The surface this binder covers is a largely hydrophobic patch of loops and short helical stretches, with a few charged side chains among them. It belongs to an SRPBCC family protein from Penicillium.

Target sequence: MPRNESSIEIAAPPSRVREVLLNFSGLSEWHKGFIRSLAVHDDSSKAPDSLVPGDKVDANIEGQKFTAEVKENSENLFAWQGPPVFTVAGRHEFKMEPAKDGAATIFTQSEDLRGPLSFLMAPSLLGRFMKADFVKFNEDLKSRAESREASGISL

The starting design, a 69-residue minibinder: NKAELIQQFQAFMNFVSRGLARMLKKVEKKLESDDEDDEEEIEEDLENMVIVAKALPKAAKKFLEELLQ

Here is the predicted structure of the unmutated complex.
């Protein structure tokens, strides 16, 4: 079962990284890549940080729309289970591990894929392009989290 | 339902097609570099492209089997 992942160090606490990540309505302000949009399914009034396992998220990944099931939503992990896309399904994780005594975050985006054709997502095959998408996302998140942290010391 | 299955298969085929195009683009860049160390990487990339392409008949067969159930 293939797994694709990318990690980056962000000079901001995990709580700040999580705040940026879960501000779904602001996603398009800082990321112009493979995740086009995220929204809480059927409840526009529910804040994403209040999502619990079993809740649903609507995603637009490179123009493909689907509804995913939240599996984890804690201070250090946001995870969902994507539905099968033609016999291949992925568990997607955003992990925010504290570093430098909590002043920084090791952010890891990953997907574990399963199903009859999931071998296509092996790192040596198509998985490398998923990893490249994660790298871009992680860099954009880093830039947003670090600049928002700097501007948060306003008058 | 069958409309959802067709949409899923279209998304799958688009993803694989984009992946193959990306693999080919990397090979093109390596061919332009004239670096002899790249020759083994090019062969490996082409072999991986063949592995991906060989999955397409299996995917088509699986799609037809599910569509006709």
């Amino acid at each position: 079962m293939p797994r694709n992942e990318s990690s980056i160090e962000i000079a901001a606490p995990p709580s700040r990284v999580r705040e940026v990540l879960l501000n779904f309505s602001g996603l398009s302000e800082w990321h112009k890549g493979f995740i086009r949009s995220l929204a809480v399914h059927d409840d526009s009034s529910k804040a994403p940080d209040s999502l619990v396992p079993g809740d649903k998220v609507d995603a637009n990944i490179e123009g493909q729309k689907f509804t995913a099931e939240v599996k984890e939503n804690s201070e250090n992990l946001f995870a969902w289970q994507g539905p099968p896309v033609f016999t291949v399904a992925g568990r997607h994780e955003f992990k925010m591990e504290p570093a430098k005594d909590g002043a920084a975050t090791i952010f890891t985006q990953s997907e574990d894929l399963r199903g009859p054709l999931s071998f296509l997502m092996a790192p040596s095959l198509l998985g490398r392009f998923m990893k490249a998408d994660f790298v871009k996302f992680n860099e954009d998140l880093k830039s947003r989290a670090e600049s928002r942290e700097a501007s948060g010391i306003s008058l | 339902n069958k409309a959802e299955l067709i949409q899923q298969f279209q998304a799958f085929m688009n993803f694989v097609s984009r992946g193959l195009a990306r693999m080919l683009k990397k090979v093109e860049k390596k061919l332009e570099s004239d670096d002899e160390d790249d020759e083994e990487e090019i062969e490996e990339d082409l072999e991986n492209m063949v592995i991906v392409a060989k999955a397409l008949p299996k995917a088509a067969k699986k799609f037809l089997e599910e569509l006709l159930q």

All structures and binding effects described here are computed, and none has been measured.

The binder meets the target with two helices. Its Leu5, Gln8, Phe9, Phe12, Lys62 and Phe63 gather around the target's loop residue Phe86. Further along, the binder's Met23, Ile51, Val52 and Ala55 cover a stretch that includes the target's Leu120, Leu125, Leu126 and Phe129. Each variant is made from the best design so far, called the template, and compared with it.

Set against the template, the Gln8Arg variant shows inferior predicted binding. Gln8, in the first helix, lies against the target's Val85 and Phe86 and hydrogen-bonds to the Phe86 backbone. Arginine bonds to the backbone of the target's Pro84 instead and gives up the close packing, which appears to be a poor exchange.

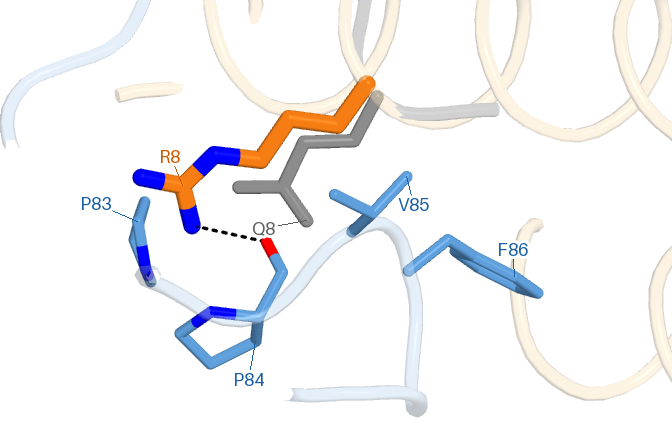
Gln8Arg beside the target's Pro84, Val85 and Phe86, with the old side chain in gray, the new one in orange and target residues in blue. Only one of the repeated predictions is pictured each time, with dashes for its possible hydrogen bonds; the discussion ignores those that don't recur across predictions.

The Glu66Met variant is predicted to be a stronger binder than the template. Glu66, in the second helix, only grazes the target's Phe86 and Thr87, whereas methionine settles against Thr87. An uncharged, flexible side chain probably suits this loop better, even though the binder's Arg18 loses its salt bridge to the target's Glu62. Met66 joins the template.

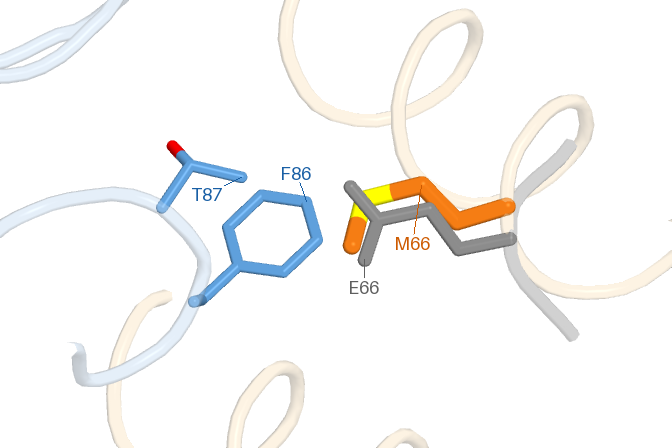
Glu66Met with the target's Phe86 and Thr87.

For the binder carrying Phe15Val, modelled association is on par with the template. Phe15, in the first helix, rests on the target's Met121 and Leu126, while the smaller valine just brushes Leu126. The ring's contacts seem to contribute little, but with no gain from the substitution, Phe15 stays.

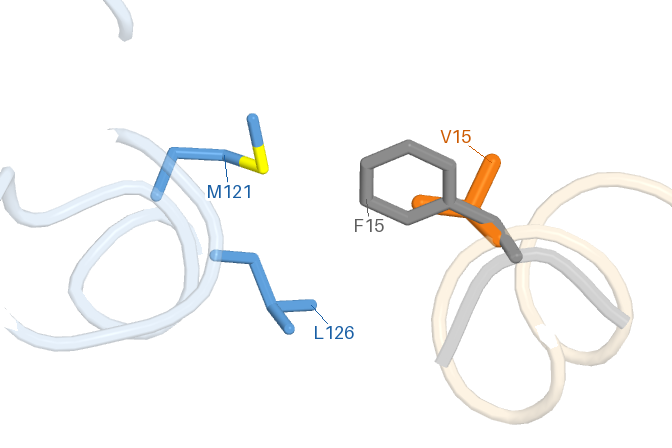
Phe15Val with the target's Met121 and Leu126.

Compared with the template, Met23Ile gives poorer computed binding. Met23 reaches from the first helix to the target's Leu125 and Phe129, and isoleucine keeps only Phe129. Both side chains are hydrophobic, so shape is the likely difference: isoleucine branches near the backbone and cannot extend as far.

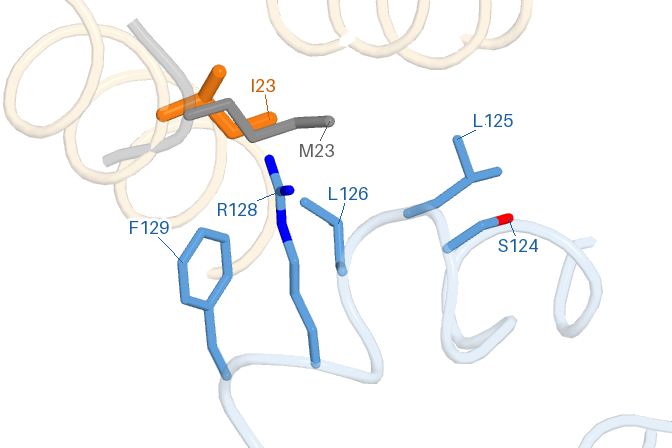
Met23Ile with the target's Leu125, Phe129 and their neighbors.

The Val52Met variant is expected to bind more weakly than the template. Either side chain, projecting from the second helix, meets the target's Leu120, Leu125 and Leu126, so the contacts do not explain the loss. Compact valine may already fill the available room.

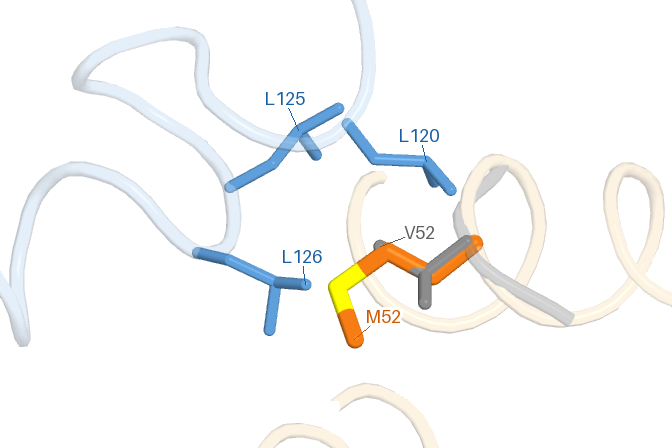
Val52Met among the target's Leu120, Leu125 and Leu126.

With Ile51Phe, predicted association is disfavored relative to the template. Ile51, in the second helix, sits against the target's Leu125. Phenylalanine keeps that contact and adds the target's Phe119, while the binder's Arg22 gains a salt bridge to the target's Glu62. These additions leave the outcome unexplained, a reminder that more contact need not mean a better fit.

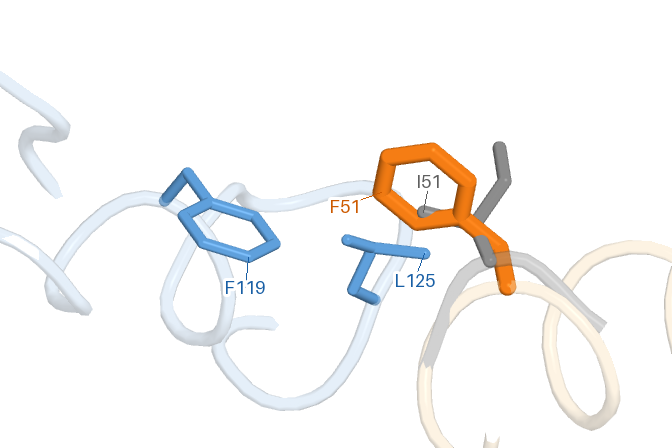
Ile51Phe with the target's Phe119 and Leu125.

Set beside the template, the Phe15Asn variant is indistinguishable in predicted binding. The small, polar asparagine leaves the target's Met121 and Leu126 and only skims its Gln64. Meanwhile, the binder's Arg18 and Arg22 form salt bridges with the target's Glu62 and Asp133, respectively. These might compensate, although the valine result also suggests that the ring is dispensable. The template keeps Phe15.

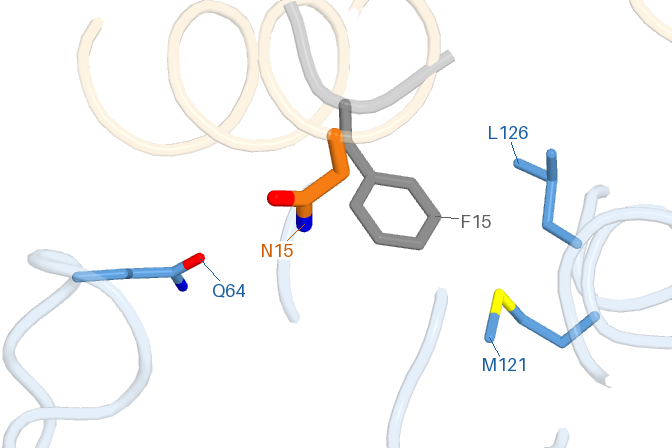
Phe15Asn with the target's Gln64, Met121 and Leu126.

The Phe9Met variant is modelled as a weaker binder than the template. Both residues contact the target's Phe86 from the first helix, and in the variant the binder's Ala59 does too. No lost contact accounts for the result, but an aromatic ring may fit against another ring better than a flexible chain does.

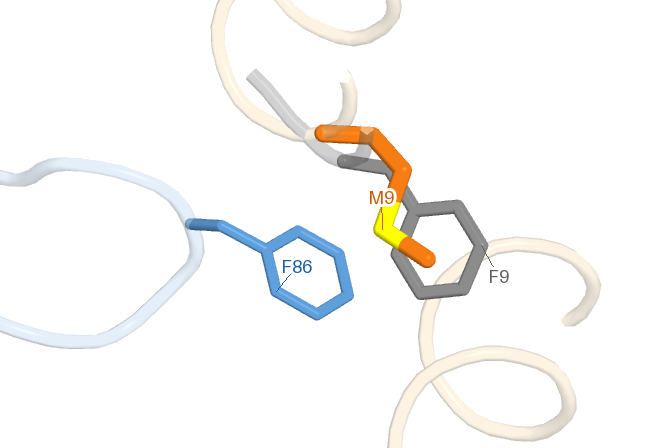
Phe9Met beside the target's Phe86.

For the binder carrying Lys62Arg, computed association matches that of the template. Lys62, in the second helix, lies along the target's Phe86 and Thr87. Arginine preserves the positive charge and those contacts, and also reaches the target's Pro116. That extra reach apparently adds little, and the substitution is not kept.

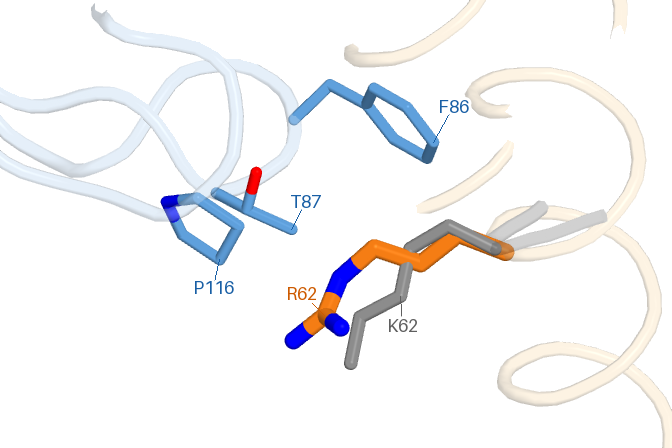
Lys62Arg with the target's Phe86, Thr87 and Pro116.

Against the template, the predicted binding of Ala55Asn is inferior. In the template, Ala55 of the second helix tucks against the target's Phe119 and Leu120. Asparagine retains only Phe119, and the return of the salt bridge between the binder's Arg18 and the target's Glu62 does not make up the difference. A larger, polar amide is probably hard to accommodate on this nonpolar surface.

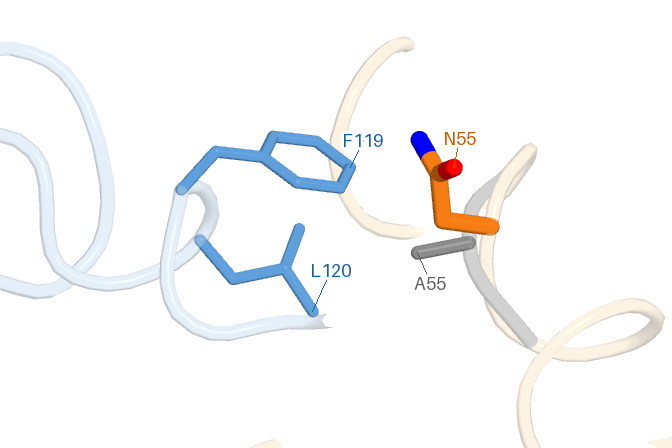
Ala55Asn with the target's Phe119 and Leu120.

The Gly19Trp variant is computed to bind less strongly than the template. Gly19, in the first helix, scarcely reaches the target's Leu126 and Phe129. Tryptophan presses against both and against the target's Leu125, hydrogen-bonding to its backbone. The wider interface also shifts: the binder's Phe15 and Arg18 gain contact with Phe129, and its Val16 with Leu126. However, the binder's Leu5, Phe12 and Met23 lose the target's Phe86, Leu117 and Phe129, respectively. The bulky ring plausibly levers the helix out of its earlier seat.

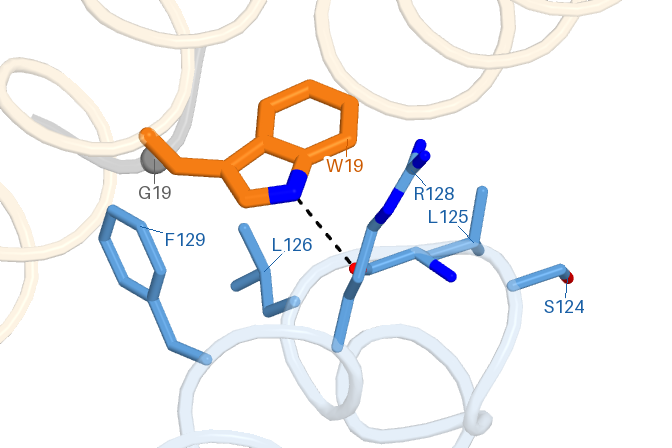
Gly19Trp with the target's Leu125, Leu126, Phe129 and their neighbors.

With Lys62Met, predicted association is favored over the template. Methionine keeps lysine's contact with the target's Thr87 and trades the target's Phe86 for Pro116 and Leu117. Since arginine also reaches Pro116 without benefit, the gain more likely comes from removing the charge, meeting Leu117, or both. Met62 is carried forward alongside Met66.

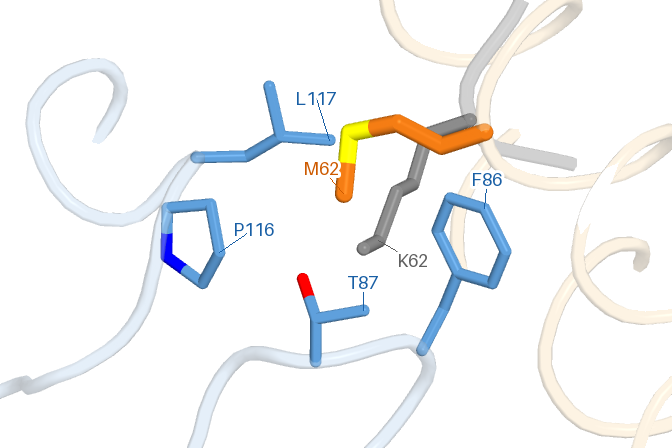
Lys62Met with the target's Phe86, Thr87, Pro116 and Leu117.

Set against this updated template, Gln8Arg shows inferior modelled binding. Arginine now stays against the target's Phe86, but loses glutamine's hydrogen bond to that residue's backbone and its contact with the target's Val85. The same bond and contact disappear in both backgrounds, which suggests that glutamine fits this loop specifically.

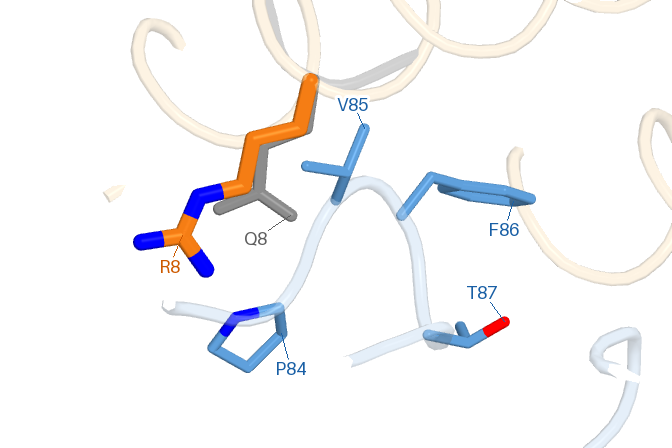
Gln8Arg with the target's Pro84, Val85, Phe86 and Thr87.

The Phe12His variant is predicted to bind no differently from the template. Phe12, in the first helix, touches the target's Phe86, Leu117 and Leu120, and histidine loses only Leu120. A smaller, more polar ring seems sufficient to span Phe86 and Leu117. Phe12 remains in the template.

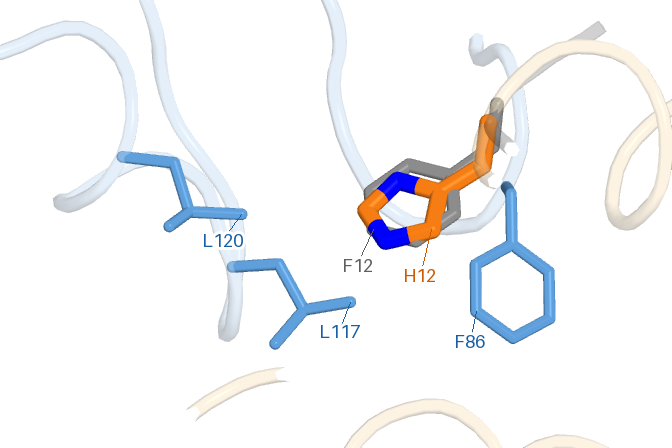
Phe12His with the target's Phe86, Leu117 and Leu120.

For the binder carrying Lys26Glu, computed association is favored over the template. Both side chains lie against the target's Phe129 from the first helix, but glutamate also forms a salt bridge with the target's Arg128, which loses its bridge to the binder's Asp45. Replacing a positive charge near that arginine with a negative one probably explains the gain. Glu26 enters the template.

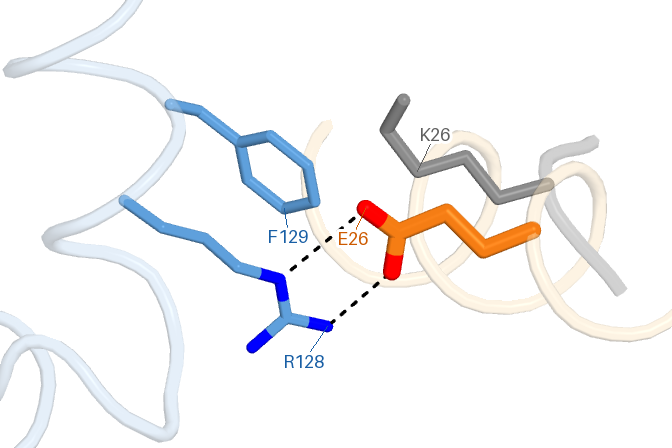
Lys26Glu with the target's Arg128 and Phe129.

Compared with the template that now holds Glu26, Met23Ile gives poorer predicted binding. Methionine here spans the target's Leu125, Leu126 and Phe129, while isoleucine again meets only Phe129. The binder's Asp45 regains its salt bridge to the target's Arg128, but the lost leucine contacts appear to matter more.

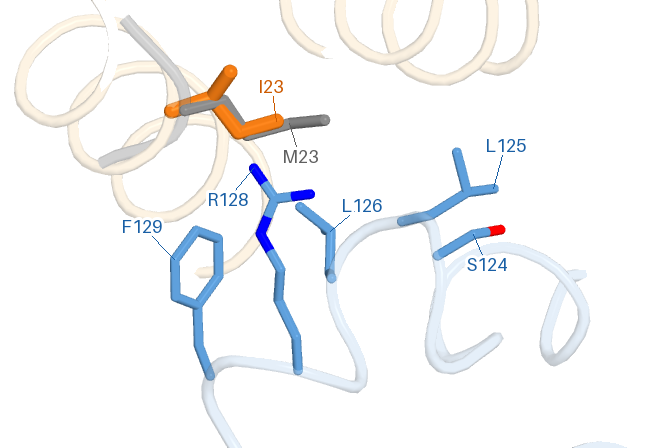
Met23Ile with the target's Leu125, Leu126, Arg128 and Phe129.

The best design overall is Lys26Glu/Lys62Met/Glu66Met. Its predicted binding is far better than that of the starting design, and its interface is modelled with confidence.

Final sequence: NKAELIQQFQAFMNFVSRGLARMLKEVEKKLESDDEDDEEEIEEDLENMVIVAKALPKAAKMFLEMLLQ

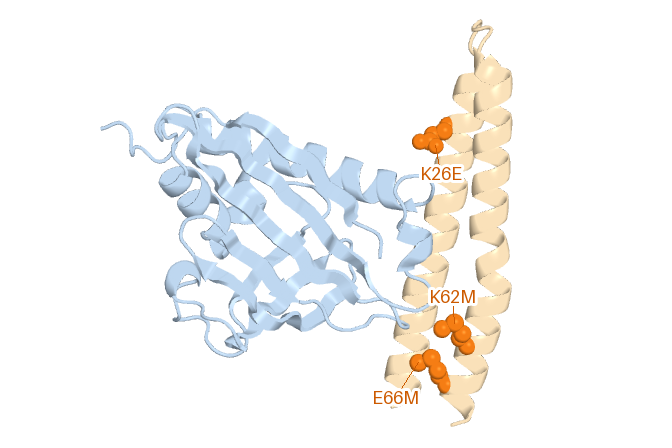
The whole final complex, with the target in pale blue, the binder in pale orange and the Lys26Glu/Lys62Met/Glu66Met side chains as orange spheres.

The predictions favor a binder that fits closely over two neighboring hydrophobic areas. Around the target's Phe86 loop, they favor glutamine at binder position 8 for its backbone hydrogen bond and phenylalanine at 9. They also favor methionine over the charged residues tried at 62 and 66, which together cover the target's Thr87, Pro116 and Leu117. Over the target's Leu120, Leu125, Leu126 and Phe129, the preferred binder residues are the long, unbranched Met23 and the compact Gly19, Ile51, Val52 and Ala55, with an acidic side chain at 26 facing the target's Arg128.

Binder position 15 tolerates smaller residues, and 12 accepts histidine. The predictions argue against arginine at 8, methionine at 9, isoleucine at 23, a polar amide at 55 and added bulk at 19, 51 or 52, even where that bulk creates new contacts.